# A nanobody against a divalent cation tolerance protein

The starting design was a 113-residue nanobody (VHH) that could not be placed with any certainty on its target, a divalent cation tolerance protein from Pseudonocardiaceae. All structures and effects described here came from computation, not from experiment.

Target sequence: MVVHLLVTTTTPNRESGANLATSALSAHLAATSQLIGPLDSFFWHLGENGTGEEWNVTFKTTDARYAELEAHIVENHPWKKPEVTAVEIVRGTDAYLRWVEEATTDRSSSG

Starting design: EVQLVESGGGVVQPGGSLRLSCVASRISDDSNYMAWYRQTPGNQRDWLATINANDTTMYADSVKGRFTVSRDNAKNTVYLQMNSLRPEDTALYYCRDGRASYWGQGTLVTVSS

The predicted pose of the binder on its target:
Amino acid sequence: MVVHLLVTTTTPNRESGANLATSALSAHLAATSQLIGPLDSFFWHLGENGTGEEWNVTFKTTDARYAELEAHIVENHPWKKPEVTAVEIVRGTDAYLRWVEEATTDRSSSG
Amino acid sequence: EVQLVESGGGVVQPGGSLRLSCVASRISDDSNYMAWYRQTPGNQRDWLATINANDTTMYADSVKGRFTVSRDNAKNTVYLQMNSLRPEDTALYYCRDGRASYWGQGTLVTVSS
Repeated sequence: MVVHLLVTTTTPNRESGANLATSALSAHLAATSQLIGPLDSFFWHLGENGTGEEWNVTFKTTDARYAELEAHIVENHPWKKPEVTAVEIVRGTDAYLRWVEEATTDRSSSG
Repeated sequence: EVQLVESGGGVVQPGGSLRLSCVASRISDDSNYMAWYRQTPGNQRDWLATINANDTTMYADSVKGRFTVSRDNAKNTVYLQMNSLRPEDTALYYCRDGRASYWGQGTLVTVSS
């Protein structure tokens, strides 16, 4: 049984988010990605409330590719400790979920 | 509180060069992220270049090949080397340090003949 995932990170600027989206798709680590922003972000920062402007970046992928996608996002992220979290897609149309599987497999190099 | 000081702006002819500096007090122990933006009156700040925590760099298409970001960690300073300047590069230039959106006063670059 294939497990499908919605993976989320945030970035400090739109361009970093777009770069993660396009590079993850080029590596066949995600089937699709979306940017949502700018967002007002609120967080604990150095003992006080911090605020910032951020972009939410989502990816649709499978559990089989998650570890590689996570590593890709962390390795290419502007920050050292970025959010990378996932939730399971428990239902979707068969055609869409199959497409997510196809878009994230069979692109590995022969080498 | 964060103190950001941009400097190095001035008036230059088209095709000329300038080097901007940004000195920041550290406000986040988990981030070595620094970015350059510019702004014209009545518009939002446009992102130009980033030097990421892993020392990789990124550039907006409009400046790629002409601008280079670098840093000197001993001086806690980030630089923007701007070459082949054009009139459309005229703007107020800002740096950003870390996850939180702290901004300085900026440094003005004017490119005109």

Residues are numbered sequentially along each chain, not by an antibody scheme. Each design was made from the incumbent, the best design up to that point, and its substitutions were carried forward only if it became the new incumbent.

## CDR3 and the target's strands

The A100P/S101D variant gave a gain in predicted affinity and became the incumbent. The binder now had a defined pose, with P100 in CDR3 resting against the target's F43, H45 and G50. Binder D101 formed a main-chain hydrogen bond with the backbone of target T51, lay against G52 and bonded to the backbone of E53. Proline stiffens a loop and sits well on aromatic rings, which may have helped, though this design did not separate the two substitutions.

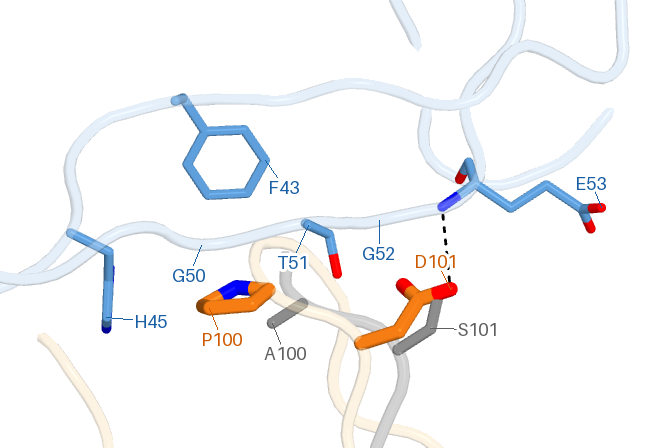
A100P and S101D beside target F43, H45, T51 and E53, with old side chains in gray, new ones in orange and target residues in blue. Dashes in these pictures mark polar contacts in a single prediction; the description keeps to bonds found in a majority of the models.

## The surface around target P12 and P78

With Y33G, T56I and R96K, the binder was predicted to grip the target better, and all three were kept. In CDR1, Y33 had covered target P12, P78 and W79 and hydrogen-bonded to N13, whereas G33 only grazed P78. In CDR3, K96 gave up the arginine's bonds to the backbone of target P12 and E53. In CDR2, I56 settled against target E75 and N76, where threonine had made no lasting contact.

The pose shifted, bringing the binder's framework residues Y37 and W47 onto target N13 and its T50 onto P78, while binder N32, A53 and M58 lost contacts. Removing bulk may have allowed a better seating, but the credit belonged to the set.

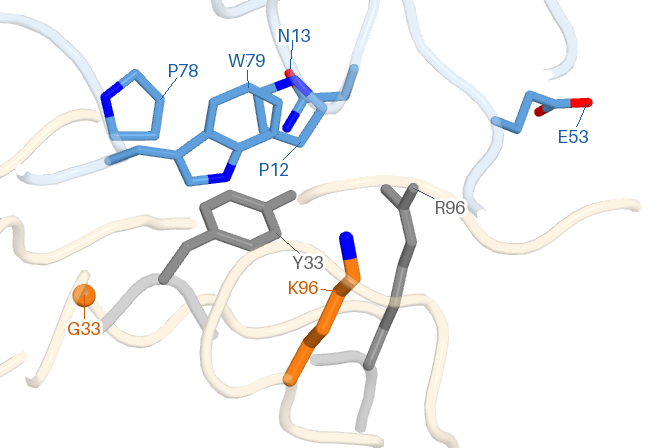
Y33G and R96K with target P12, N13, E53, P78 and W79.

For the N52R/R99M variant, predicted affinity declined sharply, and no reliable pose remained. Binder N52 had hydrogen-bonded to the backbone of target E75 and H77 and leaned on P78. Binder R99 had lain against target F43 and W79 and formed a salt bridge with E54. Arginine was probably too long for the first site, and methionine lacked the charge for the second; either could have been responsible.

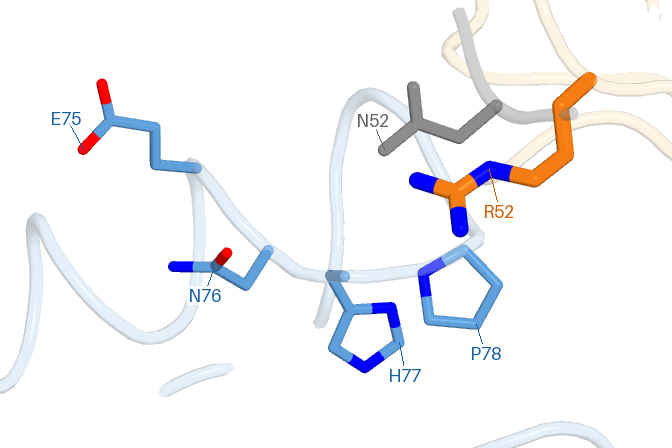
N52R with target E75, N76, H77 and P78.

## The target's T51 strand and L46 loop

With N54A and D101S included, the binder was expected to underperform the incumbent. In CDR2, A54 lost the asparagine's hydrogen bond to the backbone of target E75. Binder S101 kept the main-chain pairing with target T51 but no longer engaged G52 or E53. Each substitution removed a bond to the target's backbone, so both may have contributed.

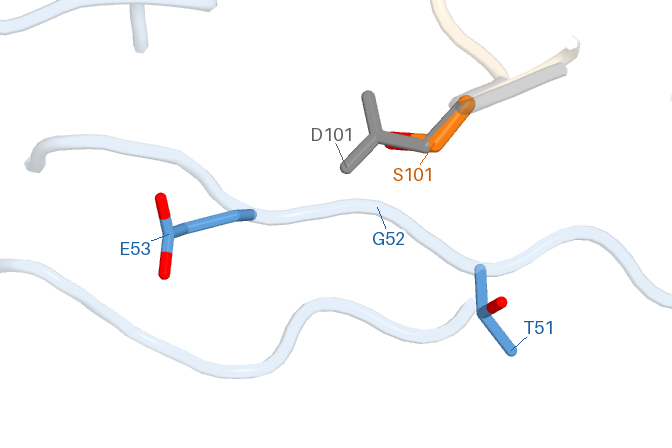
D101S with target T51, G52 and E53.

The I27E/S28A variant came out at about parity in predicted affinity and was not carried forward. Neither isoleucine nor glutamate at binder position 27 held a steady contact, and A28 lost the serine's contact with target L46. This edge of CDR1 appeared to contribute little.

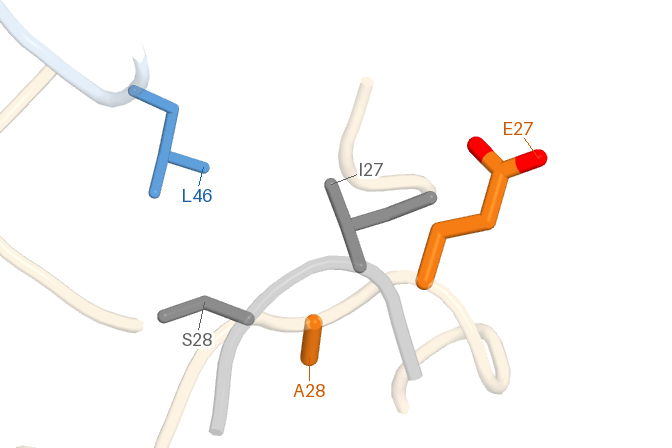
S28A and I27E with target L46.

With I27W and D101H, the binder's modelled grip was worse. W27 found no lasting partner. Binder H101 spread over target P12, F43, G52 and E54 and hydrogen-bonded to E54, but the backbone bonds to T51 and E53 were gone. Binder G33, M58 and G98 also gained contacts, which suggested that the aspartate's bonds along the strand were worth more than broader contact.

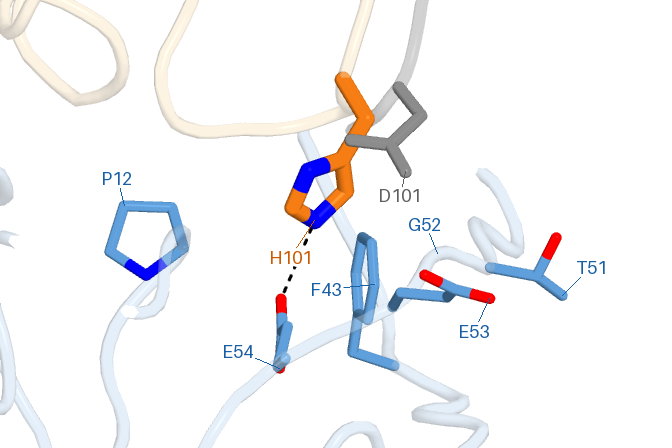
D101H with target P12, F43, T51, G52, E53 and E54.

## The binder loops around target W79 and K80

For the N32D variant, computed affinity improved, and it became the incumbent. Binder N32 had only brushed target K80, while D32 lay against W79 and K80 and hydrogen-bonded to the K80 backbone. Binder I27 also reached target L46, and G98 made a backbone bond to W79. A negative charge near the lysine plausibly drew the loop in, although no salt bridge appeared at this position.

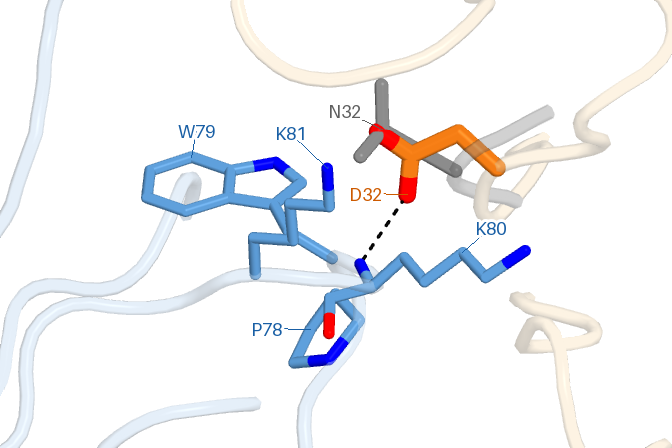
N32D with target P78, W79, K80 and K81.

With D30R added, the binder was predicted to fall behind the incumbent. Binder D30 had formed a salt bridge with target K80, and R30 made no steady contact. The contacts of binder I27 with L46 and G98 with W79 disappeared, as did the packing of D32 against K80. Losing the ion pair probably loosened CDR1.

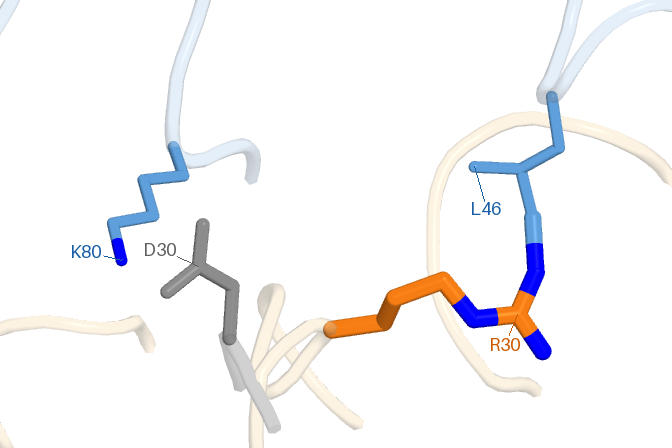
D30R with target L46 and K80.

The T50I/N54G/Y102F variant showed a large loss of predicted affinity. Binder I50 still rested on target P78, but G54 lost the bond to the E75 backbone, and F102 lost the tyrosine's faint contacts with target H45, N49 and G50. Binder D32 let go of K80 and I27 of L46, while N52 and M58 picked up contacts. The disturbance thus reached CDR1, and no single substitution could be blamed.

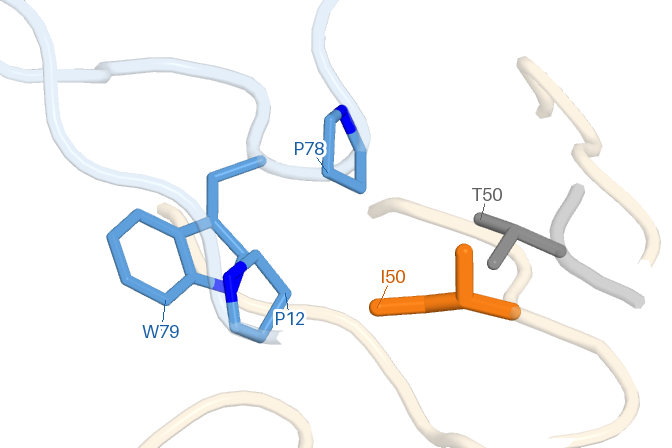
T50I with target P12, P78 and W79.

With G33N, P100L and D101E, the binder was predicted to grip far worse and could no longer be placed reliably. In the incumbent, binder G33 had shared a main-chain hydrogen bond with target P78, P100 had sat on F43 and H45, and D101 had held the T51 to E53 stretch. All three replacements were larger, so crowding at these close contacts was a plausible cause.

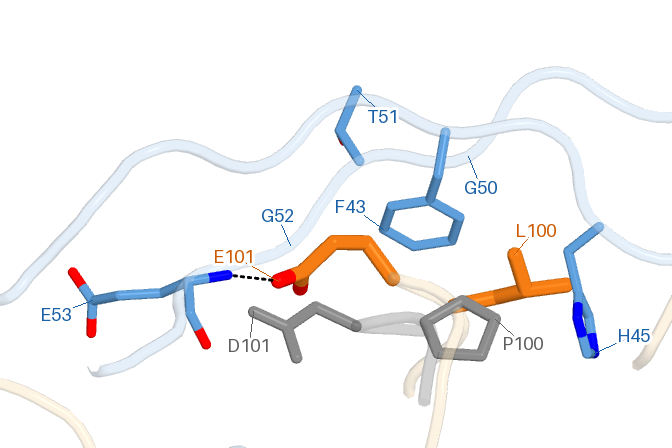
D101E and P100L with target F43, H45 and G50 through E53.

For the D30R/M34K variant, predicted affinity improved, and both substitutions entered the incumbent. R30 again lost the salt bridge to target K80, but this time binder D29 took it over and S31 added a hydrogen bond to the same lysine. Binder M58 gained target P78, while I27 left L46, and D32 and G98 lost their hold on W79.

Since D30R alone had lowered predicted affinity in the same background, M34K made the difference. Neither methionine nor lysine at position 34 held a target contact, so the effect was presumably indirect, perhaps a reshaping of CDR1. M34K was not tried alone.

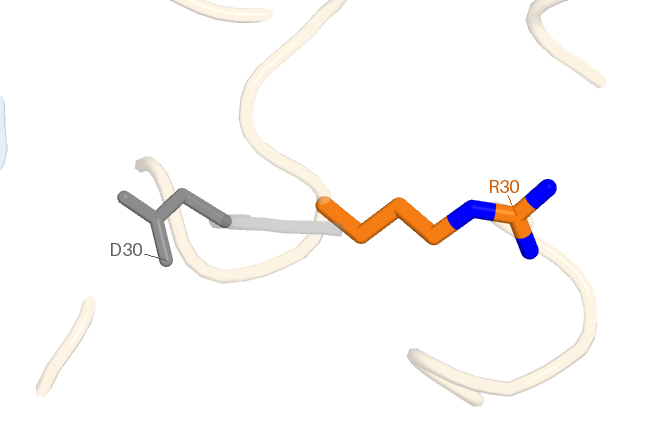
D30R, with the old binder laid onto the new pose and no target residue near enough to draw.

Carrying G33D, A53G and P100L, the binder was expected to underperform the incumbent. Binder D33 reached target W79 and the K80 backbone, G53 lost most of the alanine's contact with K80, and L100 kept F43 and H45 while adding G50. The pose moved and CDR2 gained other contacts, but binder D29, S31 and D32 all lost their polar bonds to K80. The new contacts apparently did not repay that loss.

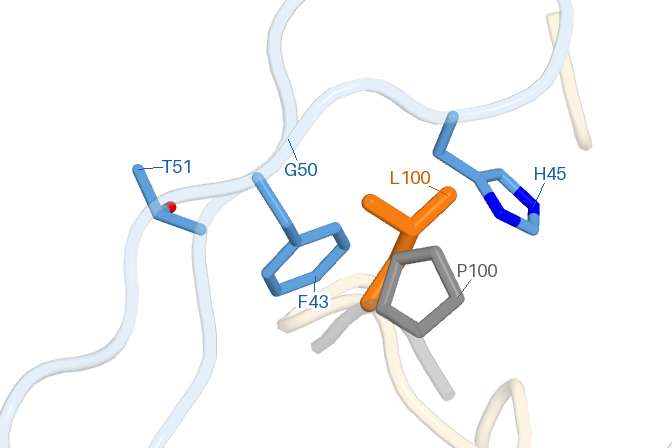
P100L with target F43, H45, G50 and T51.

## CDR2 and CDR3, from target F43 to N76

The I56N/K96W/R99M variant brought a steep loss in predicted affinity and had no dependable pose. Binder I56 had lain on target E75 and N76, K96 had just reached P12, and R99 had joined F43, W79 and E54. R99M had now appeared in two designs that lost their pose, which pointed toward the arginine, though the bulky W96 could also have interfered.

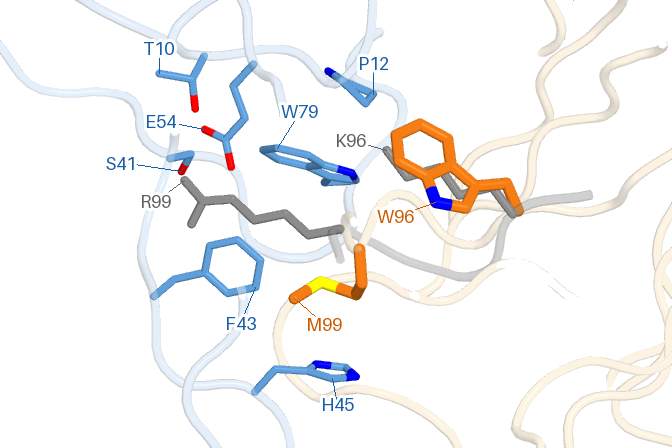
R99M and K96W with target P12, F43, E54 and W79.

With D101K alone, the modelled grip was far worse. Binder K101 retained the main-chain bond to target T51 and the contact with G52, but lost the hydrogen bond to the E53 backbone. Binder G98 regained its bond to W79. A short carboxylate can accept a hydrogen bond from a backbone amide and a lysine side chain cannot, which probably mattered more than any attraction to the acidic target residues nearby.

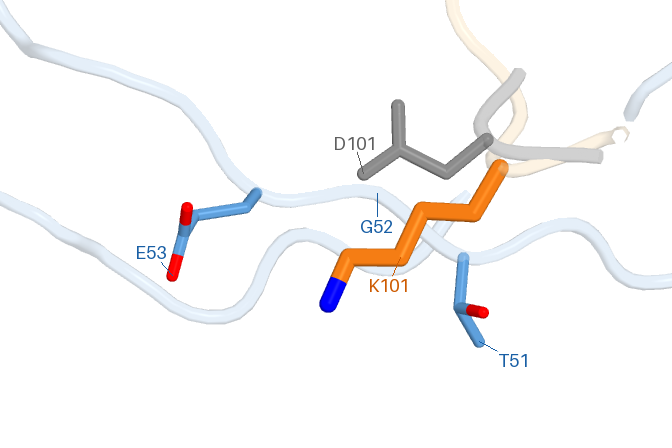
D101K with target T51, G52 and E53.

For the G33M/N52Q/R99Y variant, computed affinity fell a long way, and the pose became uncertain. Methionine added bulk where binder G33 had skimmed target P78, and glutamine lengthened the amide that had bonded to the E75 and H77 backbone. Tyrosine might have suited target F43 and W79, but could not replace the salt bridge to E54. Their separate effects remained unknown.

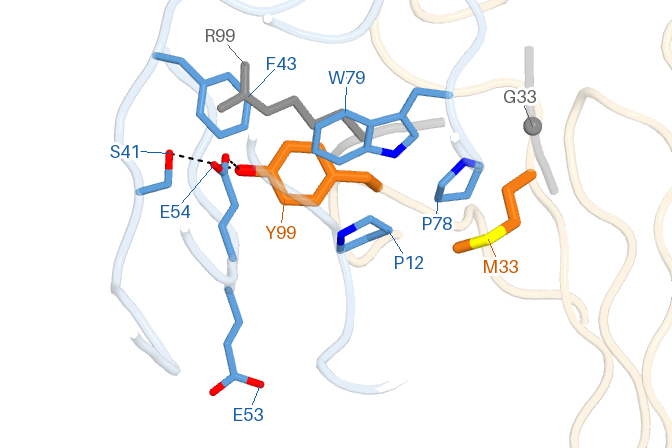
R99Y and G33M with target F43, E54, P78 and W79.

With D29E and I56N included, the binder was predicted to bind less well than the incumbent. The longer E29 formed its salt bridge with target K81 instead of K80, and binder D32 stopped packing against K80. Binder N56 exchanged the isoleucine's packing on target E75 and N76 for hydrogen bonds to E75, which N54 also engaged more fully. Exposed hydrogen bonds compete with water, so these may have been poor compensation.

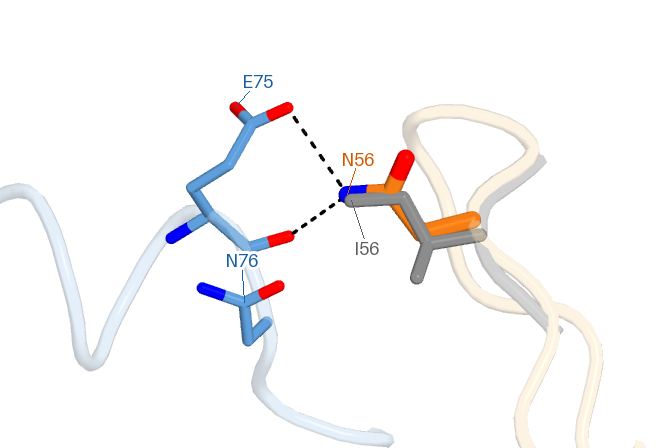
I56N with target E75 and N76.

The N54M/R99Y variant gave a large loss in predicted affinity, with no settled pose. Methionine removed the amide of binder N54, which had bonded to the backbone of target E75, and tyrosine removed the charge that had paired with target E54. The result fitted a need for arginine at position 99 without isolating it.

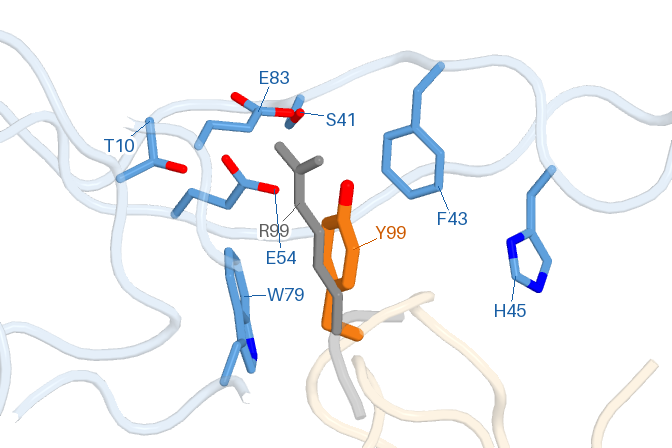
R99Y with target F43, H45, E54 and W79.

With G98E and R99K, the binder was predicted to hold the target far less well. Binder K99 kept the contacts with target F43 and W79 and the salt bridge to E54, and E98 added contact with P12 and a backbone bond to W79. These local contacts did not explain the drop. A likelier cause lay in CDR1, where binder D29, S31 and D32 lost their polar bonds to target K80.

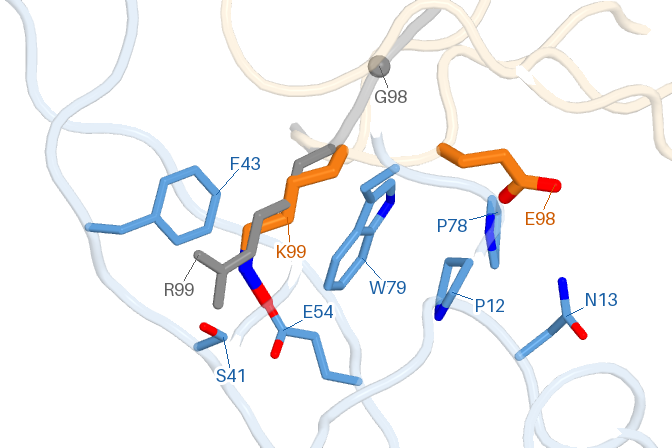
R99K and G98E with target P12, F43, E54 and W79.

## The whole interface

The best design overall was the incumbent established by D30R/M34K, which also carried N32D, Y33G, T56I, R96K, A100P and S101D. It had a confidently modelled interface and was predicted to bind far better than the starting design.

Final design: EVQLVESGGGVVQPGGSLRLSCVASRISDRSDGKAWYRQTPGNQRDWLATINANDITMYADSVKGRFTVSRDNAKNTVYLQMNSLRPEDTALYYCKDGRPDYWGQGTLVTVSS

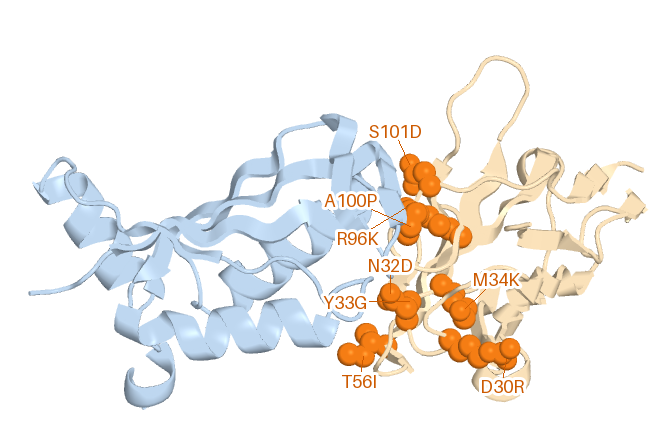
The final complex, with the target in pale blue, the binder in pale orange and side chains that differ from the start as orange spheres.

In CDR3, the predictions favored arginine at 99 against target F43, W79 and E54, proline at 100 on F43 and H45, and aspartate at 101 along the T51 to E53 backbone. Of these, only position 101 was tested alone. In CDR1, they favored short acidic and polar side chains around target K80, namely D29, S31 and D32, with glycine at 33 and with R30 only alongside K34.

In CDR2, the favored design used asparagines at 52 and 54 to bond to the target backbone around E75, and a hydrophobic I56 against E75 and N76. Binder T50 and M58 rested on target P78 and A53 on K80, while framework Y37 and W47 met N13.

The predictions argued against replacing binder R99 or D101, enlarging G33 or N52, or removing the N54 amide, though most of that evidence came from combined substitutions. They also disfavored designs that gained new contacts at the expense of bonds to the target's backbone or to its K80.